User: A tyrosine on a loop of my target lies right where a nanobody's CDR3 lands. The target is a MoeA C-terminal domain-containing protein from Euteleostomi, possibly just one domain of it.

Target: MQGILDPRPTIIKARLSCDVKLDPRPEYHRCILTWHHQEPLPWAQSTGNQMSSRLMSMRSANGLLMLPPKTEQYVELHKGEVVDVMVIGRL

Starting nanobody: EVQLVESGGGLVQAGGSLRLSCAASGFTISDSENYWYRQAPGKEREWVAAISSDGNTGYADSVKGRFTISRDNSKNTVYLQMNSLKPEDTAVYYCNVKIKRSIWDPTRYWGQGTQVTVSS

Folding the sequences together gives this model.
């Protein structure tokens, strides 16, 4: 019997705000989801590899960007691409 | 085999319009995420527009209100209608398709590109 560790996480679609290079293994990166007026999809901005700054380090992530493993045909995600995000915080 | 063929590029005066086409074969375009990117000489490739399998669209700020992405499933083709063209829109335009077997197993195909030149 599995424990009850959020057995049905919420996964939503979002639009990627900046290019992200992929790792050979699947990864989750912290991100901030932001909704813009009259746009159906939120933007997802990765915070996992951001340069250290006092302003950026104080922002709270509300999602985990779900990154597929790198392949020969798929080495990065591009800005504008629809991606999957697991919701983990206040929206 | 999967193939993407762009067409519709050319030379146009500022303020003019062009319609780019991306004809797909080897898969059903309605099941995919479709994108247009562009690259000007000496610059990095930039995202222009997207249409998801659900039909949701998105645009870069620089083209919003002027460009429209659409899909015709009966012709297995994605379009980019470009209105009010500016010299800054001069670039090679690339069609791009993402197909997912699962969240963890996507693949991507690129077309060869079509040149758009906007003269002042």

What surrounds that tyrosine?

Advisor: It is target Y74, met by the binder's K98, P106 and R108, numbering sequentially along each chain rather than by an antibody scheme. The target also presents a hydrophobic patch around M66, acidic E81 and D84, and basic K13 and R15. All structures and effects here are computed predictions, with no experiment to confirm them.

User: What does S52→V do in CDR2, where the serine has no lasting contact?

Advisor: Predicted binding is essentially unchanged, so the starting design stays. The valine rests against target V82, but binder Y37 and R45 lose polar contacts, which may offset the gain.

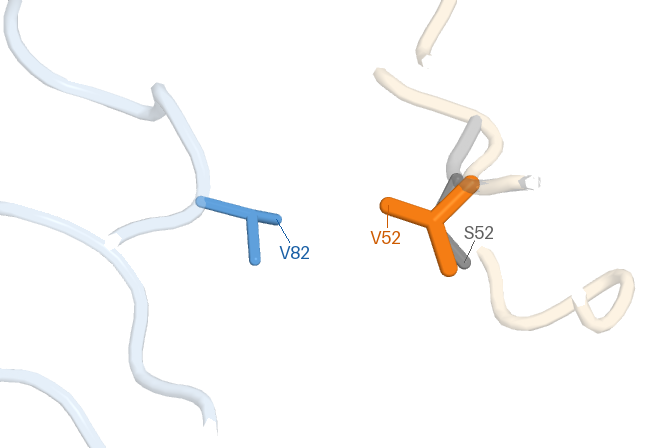
S52→V beside target V82, with the old side chain gray, the new one orange and target residues blue. Here and below, any dashes link polar atoms that lie close in one sampled model; the text counts only contacts that most of the models share.

User: And S52→D/P106→S? That CDR3 proline lies against target P68 and Y74.

Advisor: This mutant is predicted to bind better and becomes the best design so far. D52 only grazes target K13 and V82, while S106 still meets Y74. An acid may suit the nearby lysine, or serine may relax the loop, but CDR3 loses some hydrogen bonds and the contacts offer no clear explanation.

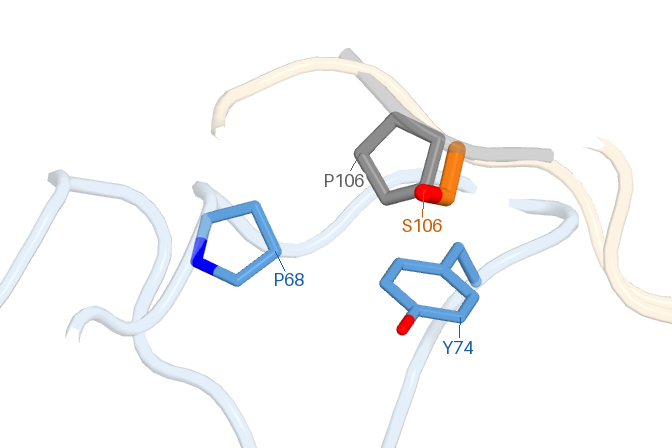
P106→S with target P68 and Y74.

User: What about A50→S/R108→W? A50 in CDR2 skims target R15 and G80. R108 lies against target Y74 and H78, bonds to the Q73 and E76 backbones, and pairs with E81.

Advisor: The modelled interface deteriorates. S50 hydrogen-bonds to target R15, while W108 bonds to Y74 and E81 and reaches L77. Losing the arginine's salt bridge is a plausible cause, though the two mutations cannot be separated.

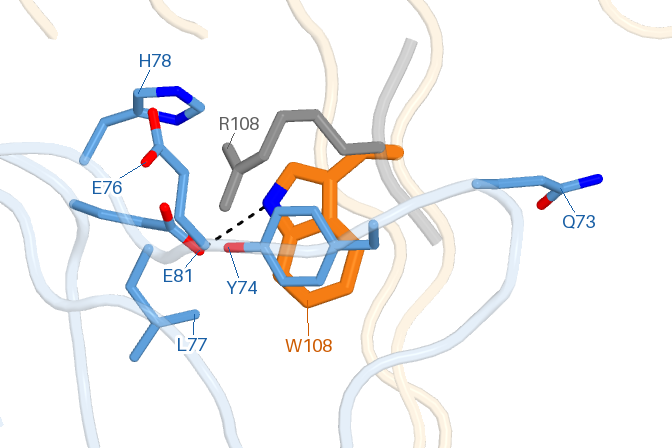
R108→W among target Q73, Y74, E76, L77, H78 and E81.

User: G58 in CDR2 hardly reaches target R15. How does G58→Q fare?

Advisor: It ranks lower. The glutamine hydrogen-bonds to target R15 and E39, so the contacts don't account for the decline. Perhaps the backbone here prefers glycine's freedom.

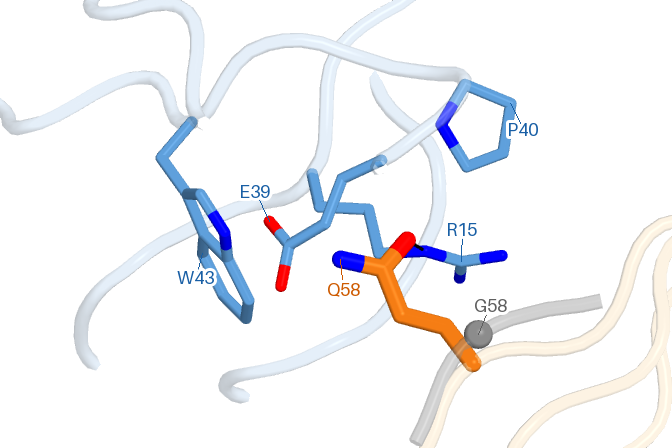
G58→Q with target R15, E39, P40 and W43.

User: Consider Y35→N/I103→A. Y35 in CDR1 leans on target E81 and bonds to the V82 backbone, and I103 in CDR3 contacts target I11, M66 and D84.

Advisor: The pair is expected to reduce affinity. N35 merely brushes target G80, A103 has no stable partner, and binder K98 and S106 lose packing against target Y74. Both replacements are probably too short to fill the vacated space.

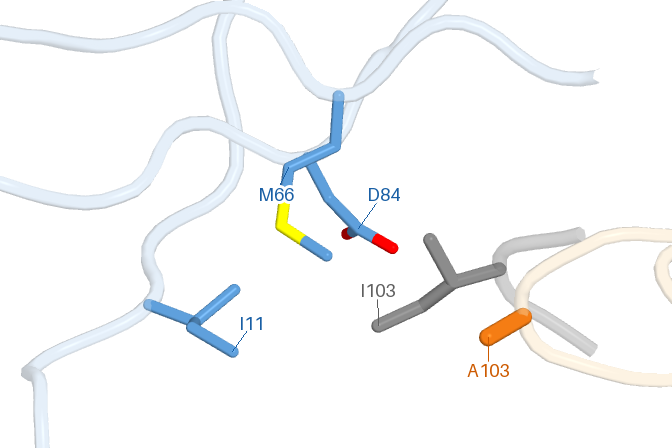
I103→A with target I11, M66 and D84.

User: What if G58→Q/I103→R replaces the glycine near target R15 and that same isoleucine?

Advisor: Predicted binding is far worse. Q58 adds contacts with target R15, E39, P40 and L41, while R103 keeps M66 and forms a salt bridge with D84 but loses I11. The drop exceeds that of G58→Q alone, suggesting that a charged group sits poorly at this partly hydrophobic spot.

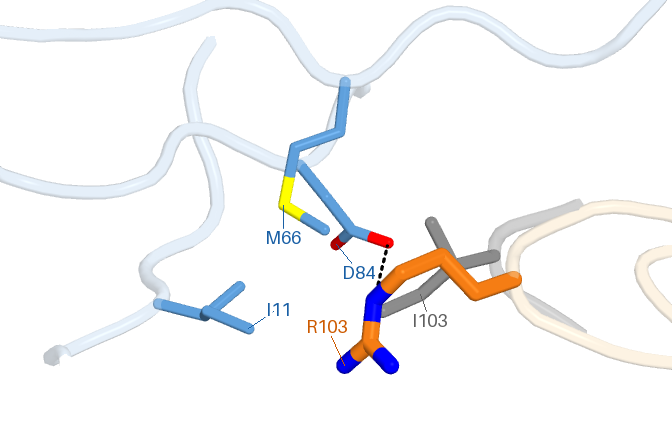
I103→R with target I11, M66 and D84.

User: How about T57→S/W104→E? T57 in CDR2 lightly touches target R15 and P40, and W104 in CDR3 spreads over target P26, Y28, M66, L67 and P68.

Advisor: It ranks far lower. The nanobody cannot be placed reliably, so there are no new contacts to read. The likelier culprit is the exchange of a broad aromatic ring for a carboxylate on a hydrophobic surface.

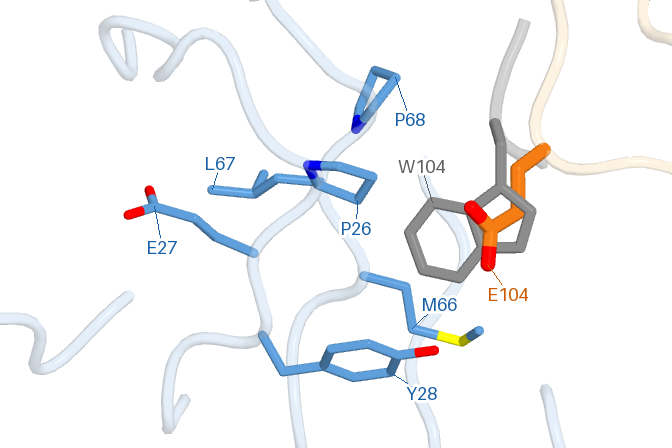
W104→E with target P26, Y28, M66, L67 and P68.

User: And I103→V/S106→D? The isoleucine spans target I11, M66 and D84, and the serine sits against Y74.

Advisor: The modelled interface deteriorates sharply. V103 retains only target M66, D106 just grazes P68, and binder K98 and W104 lose some packing. Valine's shorter reach may contribute, as may an added negative charge near target D84.

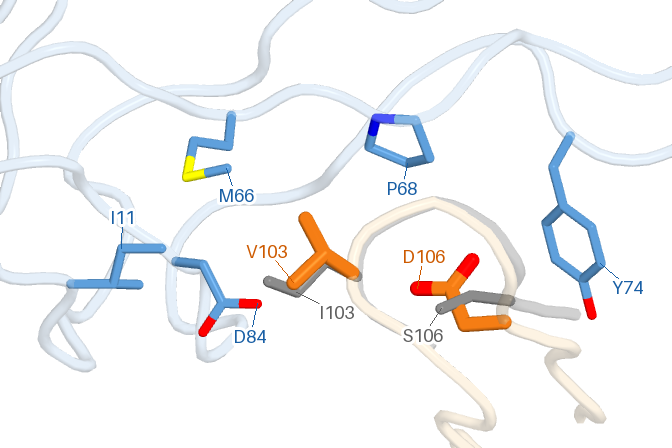
I103→V/S106→D with target I11, M66, P68, Y74 and D84.

User: T107 in CDR3 rests against target Q73. What comes of T107→S?

Advisor: It is expected to enhance affinity, and it joins D52 and S106 in the best design so far. The serine touches target Q73 and Y74 only lightly, while binder K98 regains its hydrogen bond to Y74. Removing the methyl group may let the loop settle more comfortably.

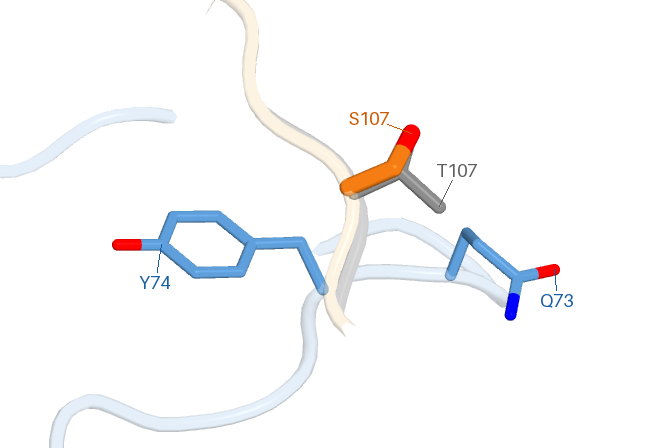
T107→S beside target Q73 and Y74.

User: Nearby D105 only skims target P68. Does D105→N matter?

Advisor: The ranking holds level, and the aspartate stays. Asparagine makes the same glancing contact, so the charge here seems to matter little.

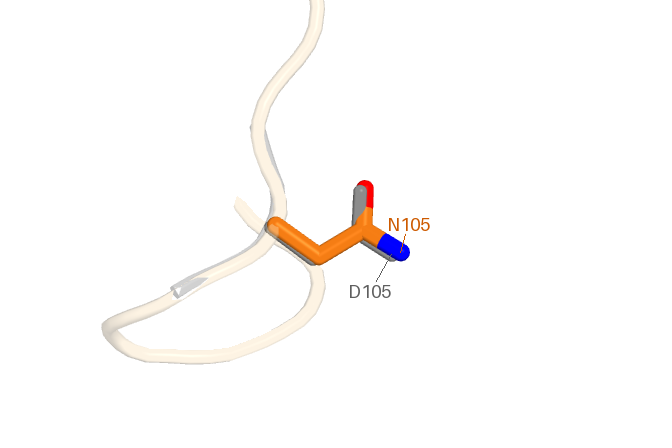
D105→N, with no target residue near enough to draw.

User: What about G58→E/W104→Y, changing the glycine near target R15 and the tryptophan on the M66 patch?

Advisor: This mutant is predicted to bind far worse. No trustworthy arrangement of the complex emerges. Tyrosine may cover the patch less well than tryptophan, but glutamine at 58 is already unfavorable alone, so glutamate could share the blame.

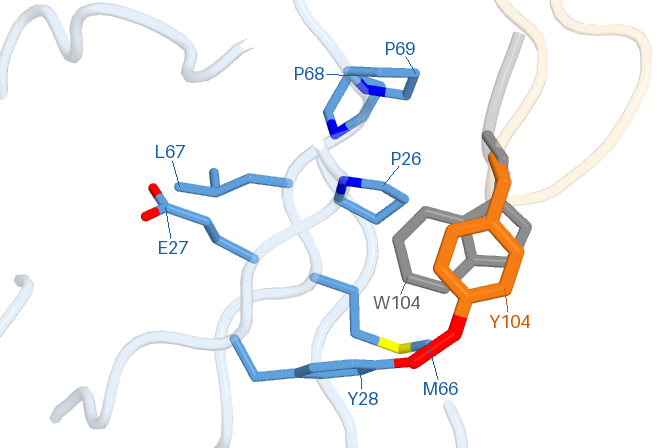
W104→Y with target P26, Y28, M66, L67, P68 and P69.

User: Take A50→D/S106→K. The alanine brushes target R15 and G80, and the serine meets Y74.

Advisor: The modelled interface improves, and both mutations enter the best design so far. D50 forms a salt bridge with target R15, while K106 keeps Y74 and pairs with D84. Matching charges plausibly outweighs the loss of a bridge between binder D54 and target K13, though neither mutation can be credited alone.

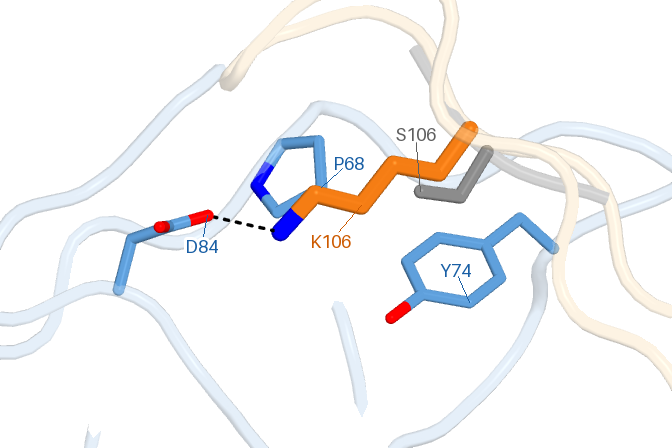
S106→K with target P68, Y74 and D84.

User: And I103→G/R108→N? I103 still contacts target I11, M66 and D84, and R108 holds the Y74 loop and E81.

Advisor: A large loss of affinity is predicted. G103 makes no lasting contact, and N108 keeps only target Y74. Binder K98 also loses its bond to target V82, and K106 its bridge to D84, suggesting that CDR3 loosens more widely.

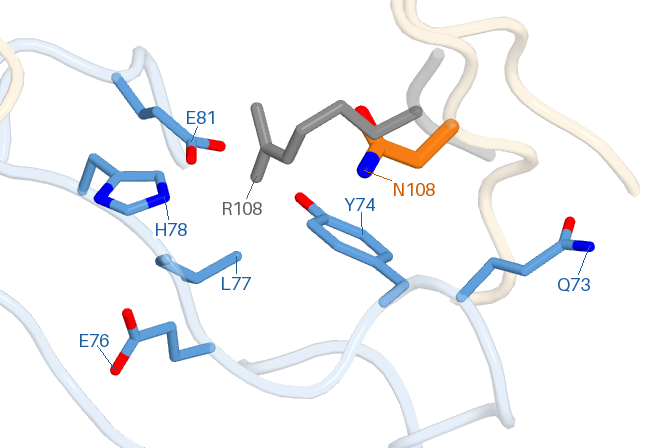
R108→N among target Q73, Y74, E76, L77, H78 and E81.

User: What does Y35→F do, given that the tyrosine meets target E81 and bonds to the V82 backbone?

Advisor: It is predicted to bind worse. The ring still lies against E81, but the hydrogen bond is gone. Since only the hydroxyl is removed, that bond very likely matters.

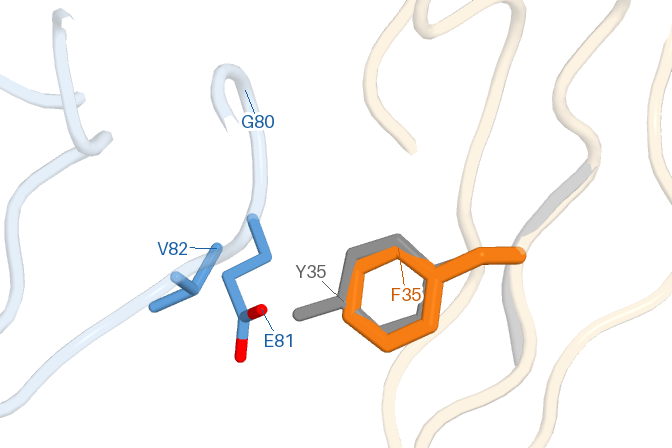
Y35→F with target G80, E81 and V82.

User: How does E33→Y/W104→L fare? E33 in CDR1 now scarcely reaches target V82, and W104 covers the M66 patch.

Advisor: It ranks far lower. Y33 hydrogen-bonds to target K13 and rests on V82, but L104 finds no stable contact. Hydrophobicity alone appears insufficient at 104 without the broad ring.

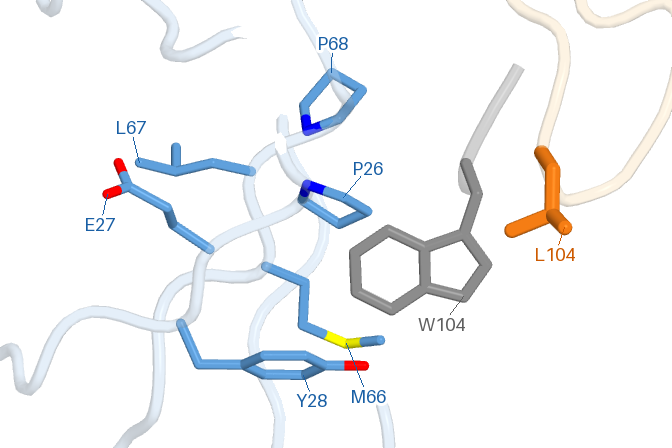
W104→L with target P26, Y28, M66, L67 and P68.

User: What about I103→Q/K106→A? The isoleucine touches target I11, M66 and D84, and the lysine meets Y74 and pairs with D84.

Advisor: Expected affinity stays about the same, and neither mutation is kept. Q103 retains target M66 and A106 retains Y74. The lysine's salt bridge therefore looks dispensable, at least in this pairing. Glutamine may be tolerated because it is uncharged and longer than valine, though both contact only M66.

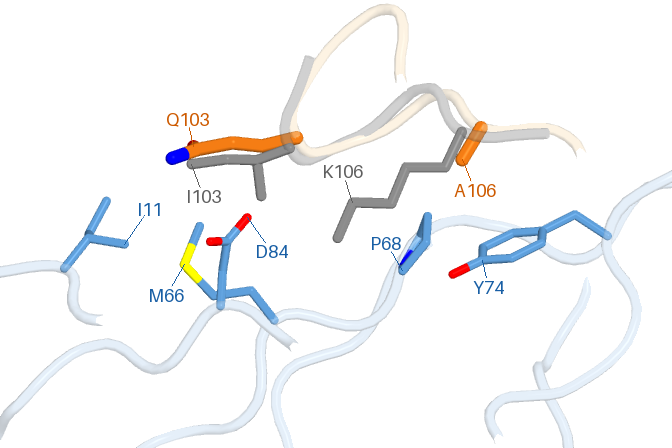
I103→Q/K106→A with target I11, M66, P68, Y74 and D84.

User: And Y35→F/Y109→F? Y35 bonds to the target's V82 backbone, and Y109 in CDR3 bonds to and lies against target Q73.

Advisor: The pair is expected to reduce affinity. The rings stay against target E81 and Q73, but both hydrogen bonds vanish. Y35→F alone also ranks lower, so the value of the Y109 hydroxyl remains unclear.

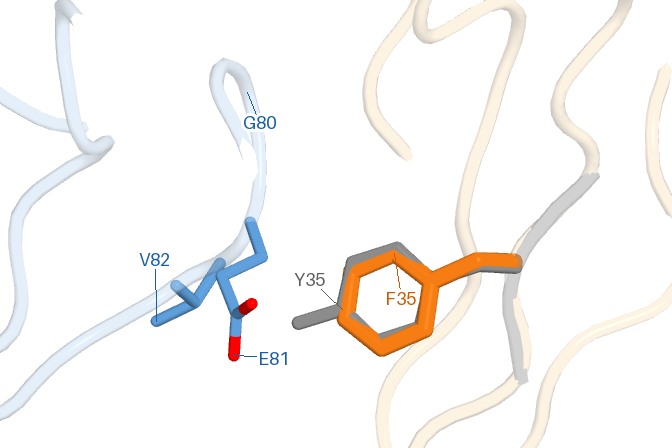
Y35→F, from the double mutant, with target G80, E81 and V82.

User: What happens with W104→L/K106→R, replacing the tryptophan on the M66 patch and the lysine at target Y74 and D84?

Advisor: The modelled interface deteriorates. L104 leaves the patch for target P69, and R106 lies against P68 and Y74 without the D84 bridge. Binder I103 also loses target I11 and D84, which suggests that the tryptophan helps position its neighbor.

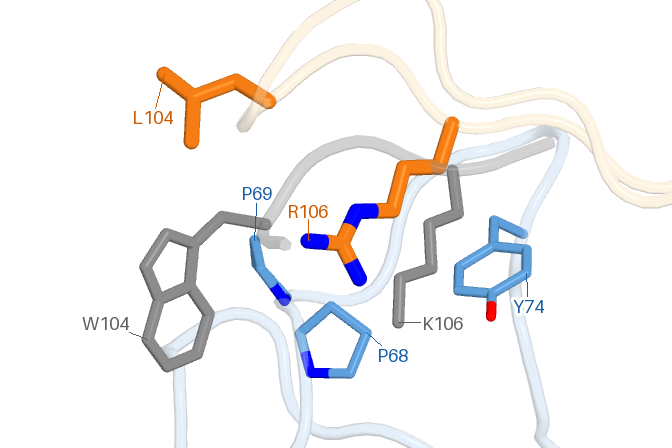
W104→L/K106→R with target P68, P69 and Y74, the old binder overlaid on the new pose.

User: Which design is best overall?

Advisor: The one carrying A50→D/S52→D/P106→K/T107→S. It is predicted to bind far better than the start, with a confidently modelled interface.

Its sequence: EVQLVESGGGLVQAGGSLRLSCAASGFTISDSENYWYRQAPGKEREWVADIDSDGNTGYADSVKGRFTISRDNSKNTVYLQMNSLKPEDTAVYYCNVKIKRSIWDKSRYWGQGTQVTVSS

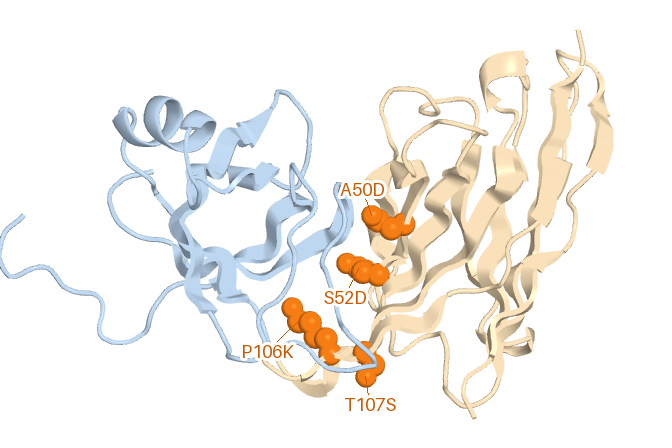
The whole final complex, with the target pale blue, the binder pale orange and side chains that differ from the start as orange spheres.

User: So what does this target want from a binder?

Advisor: The predictions favor tryptophan at binder position 104, covering target P26, Y28, M66, L67 and P68. Every mutant replacing it ranks lower, although each carries a second mutation. Beside it, 103 appears to need a sizeable uncharged side chain against M66, with isoleucine kept and glutamine tolerated in one pairing.

Around target E81 and V82, they favor Y35 with its hydroxyl and retain K98 and R108, both paired with E81. The preferred design also matches charges, with D50 and D52 facing target R15 and K13, and K100 and K106 facing D84, though the K106 bridge seems optional. Serine is favored over threonine at 107, and glycine over glutamine at 58.

The predictions argue against small side chains or arginine at 103 and, less directly, against an acid at 106 or replacing R108. They also caution against adding hydrogen bonds for their own sake, since several mutants gain them and still rank lower.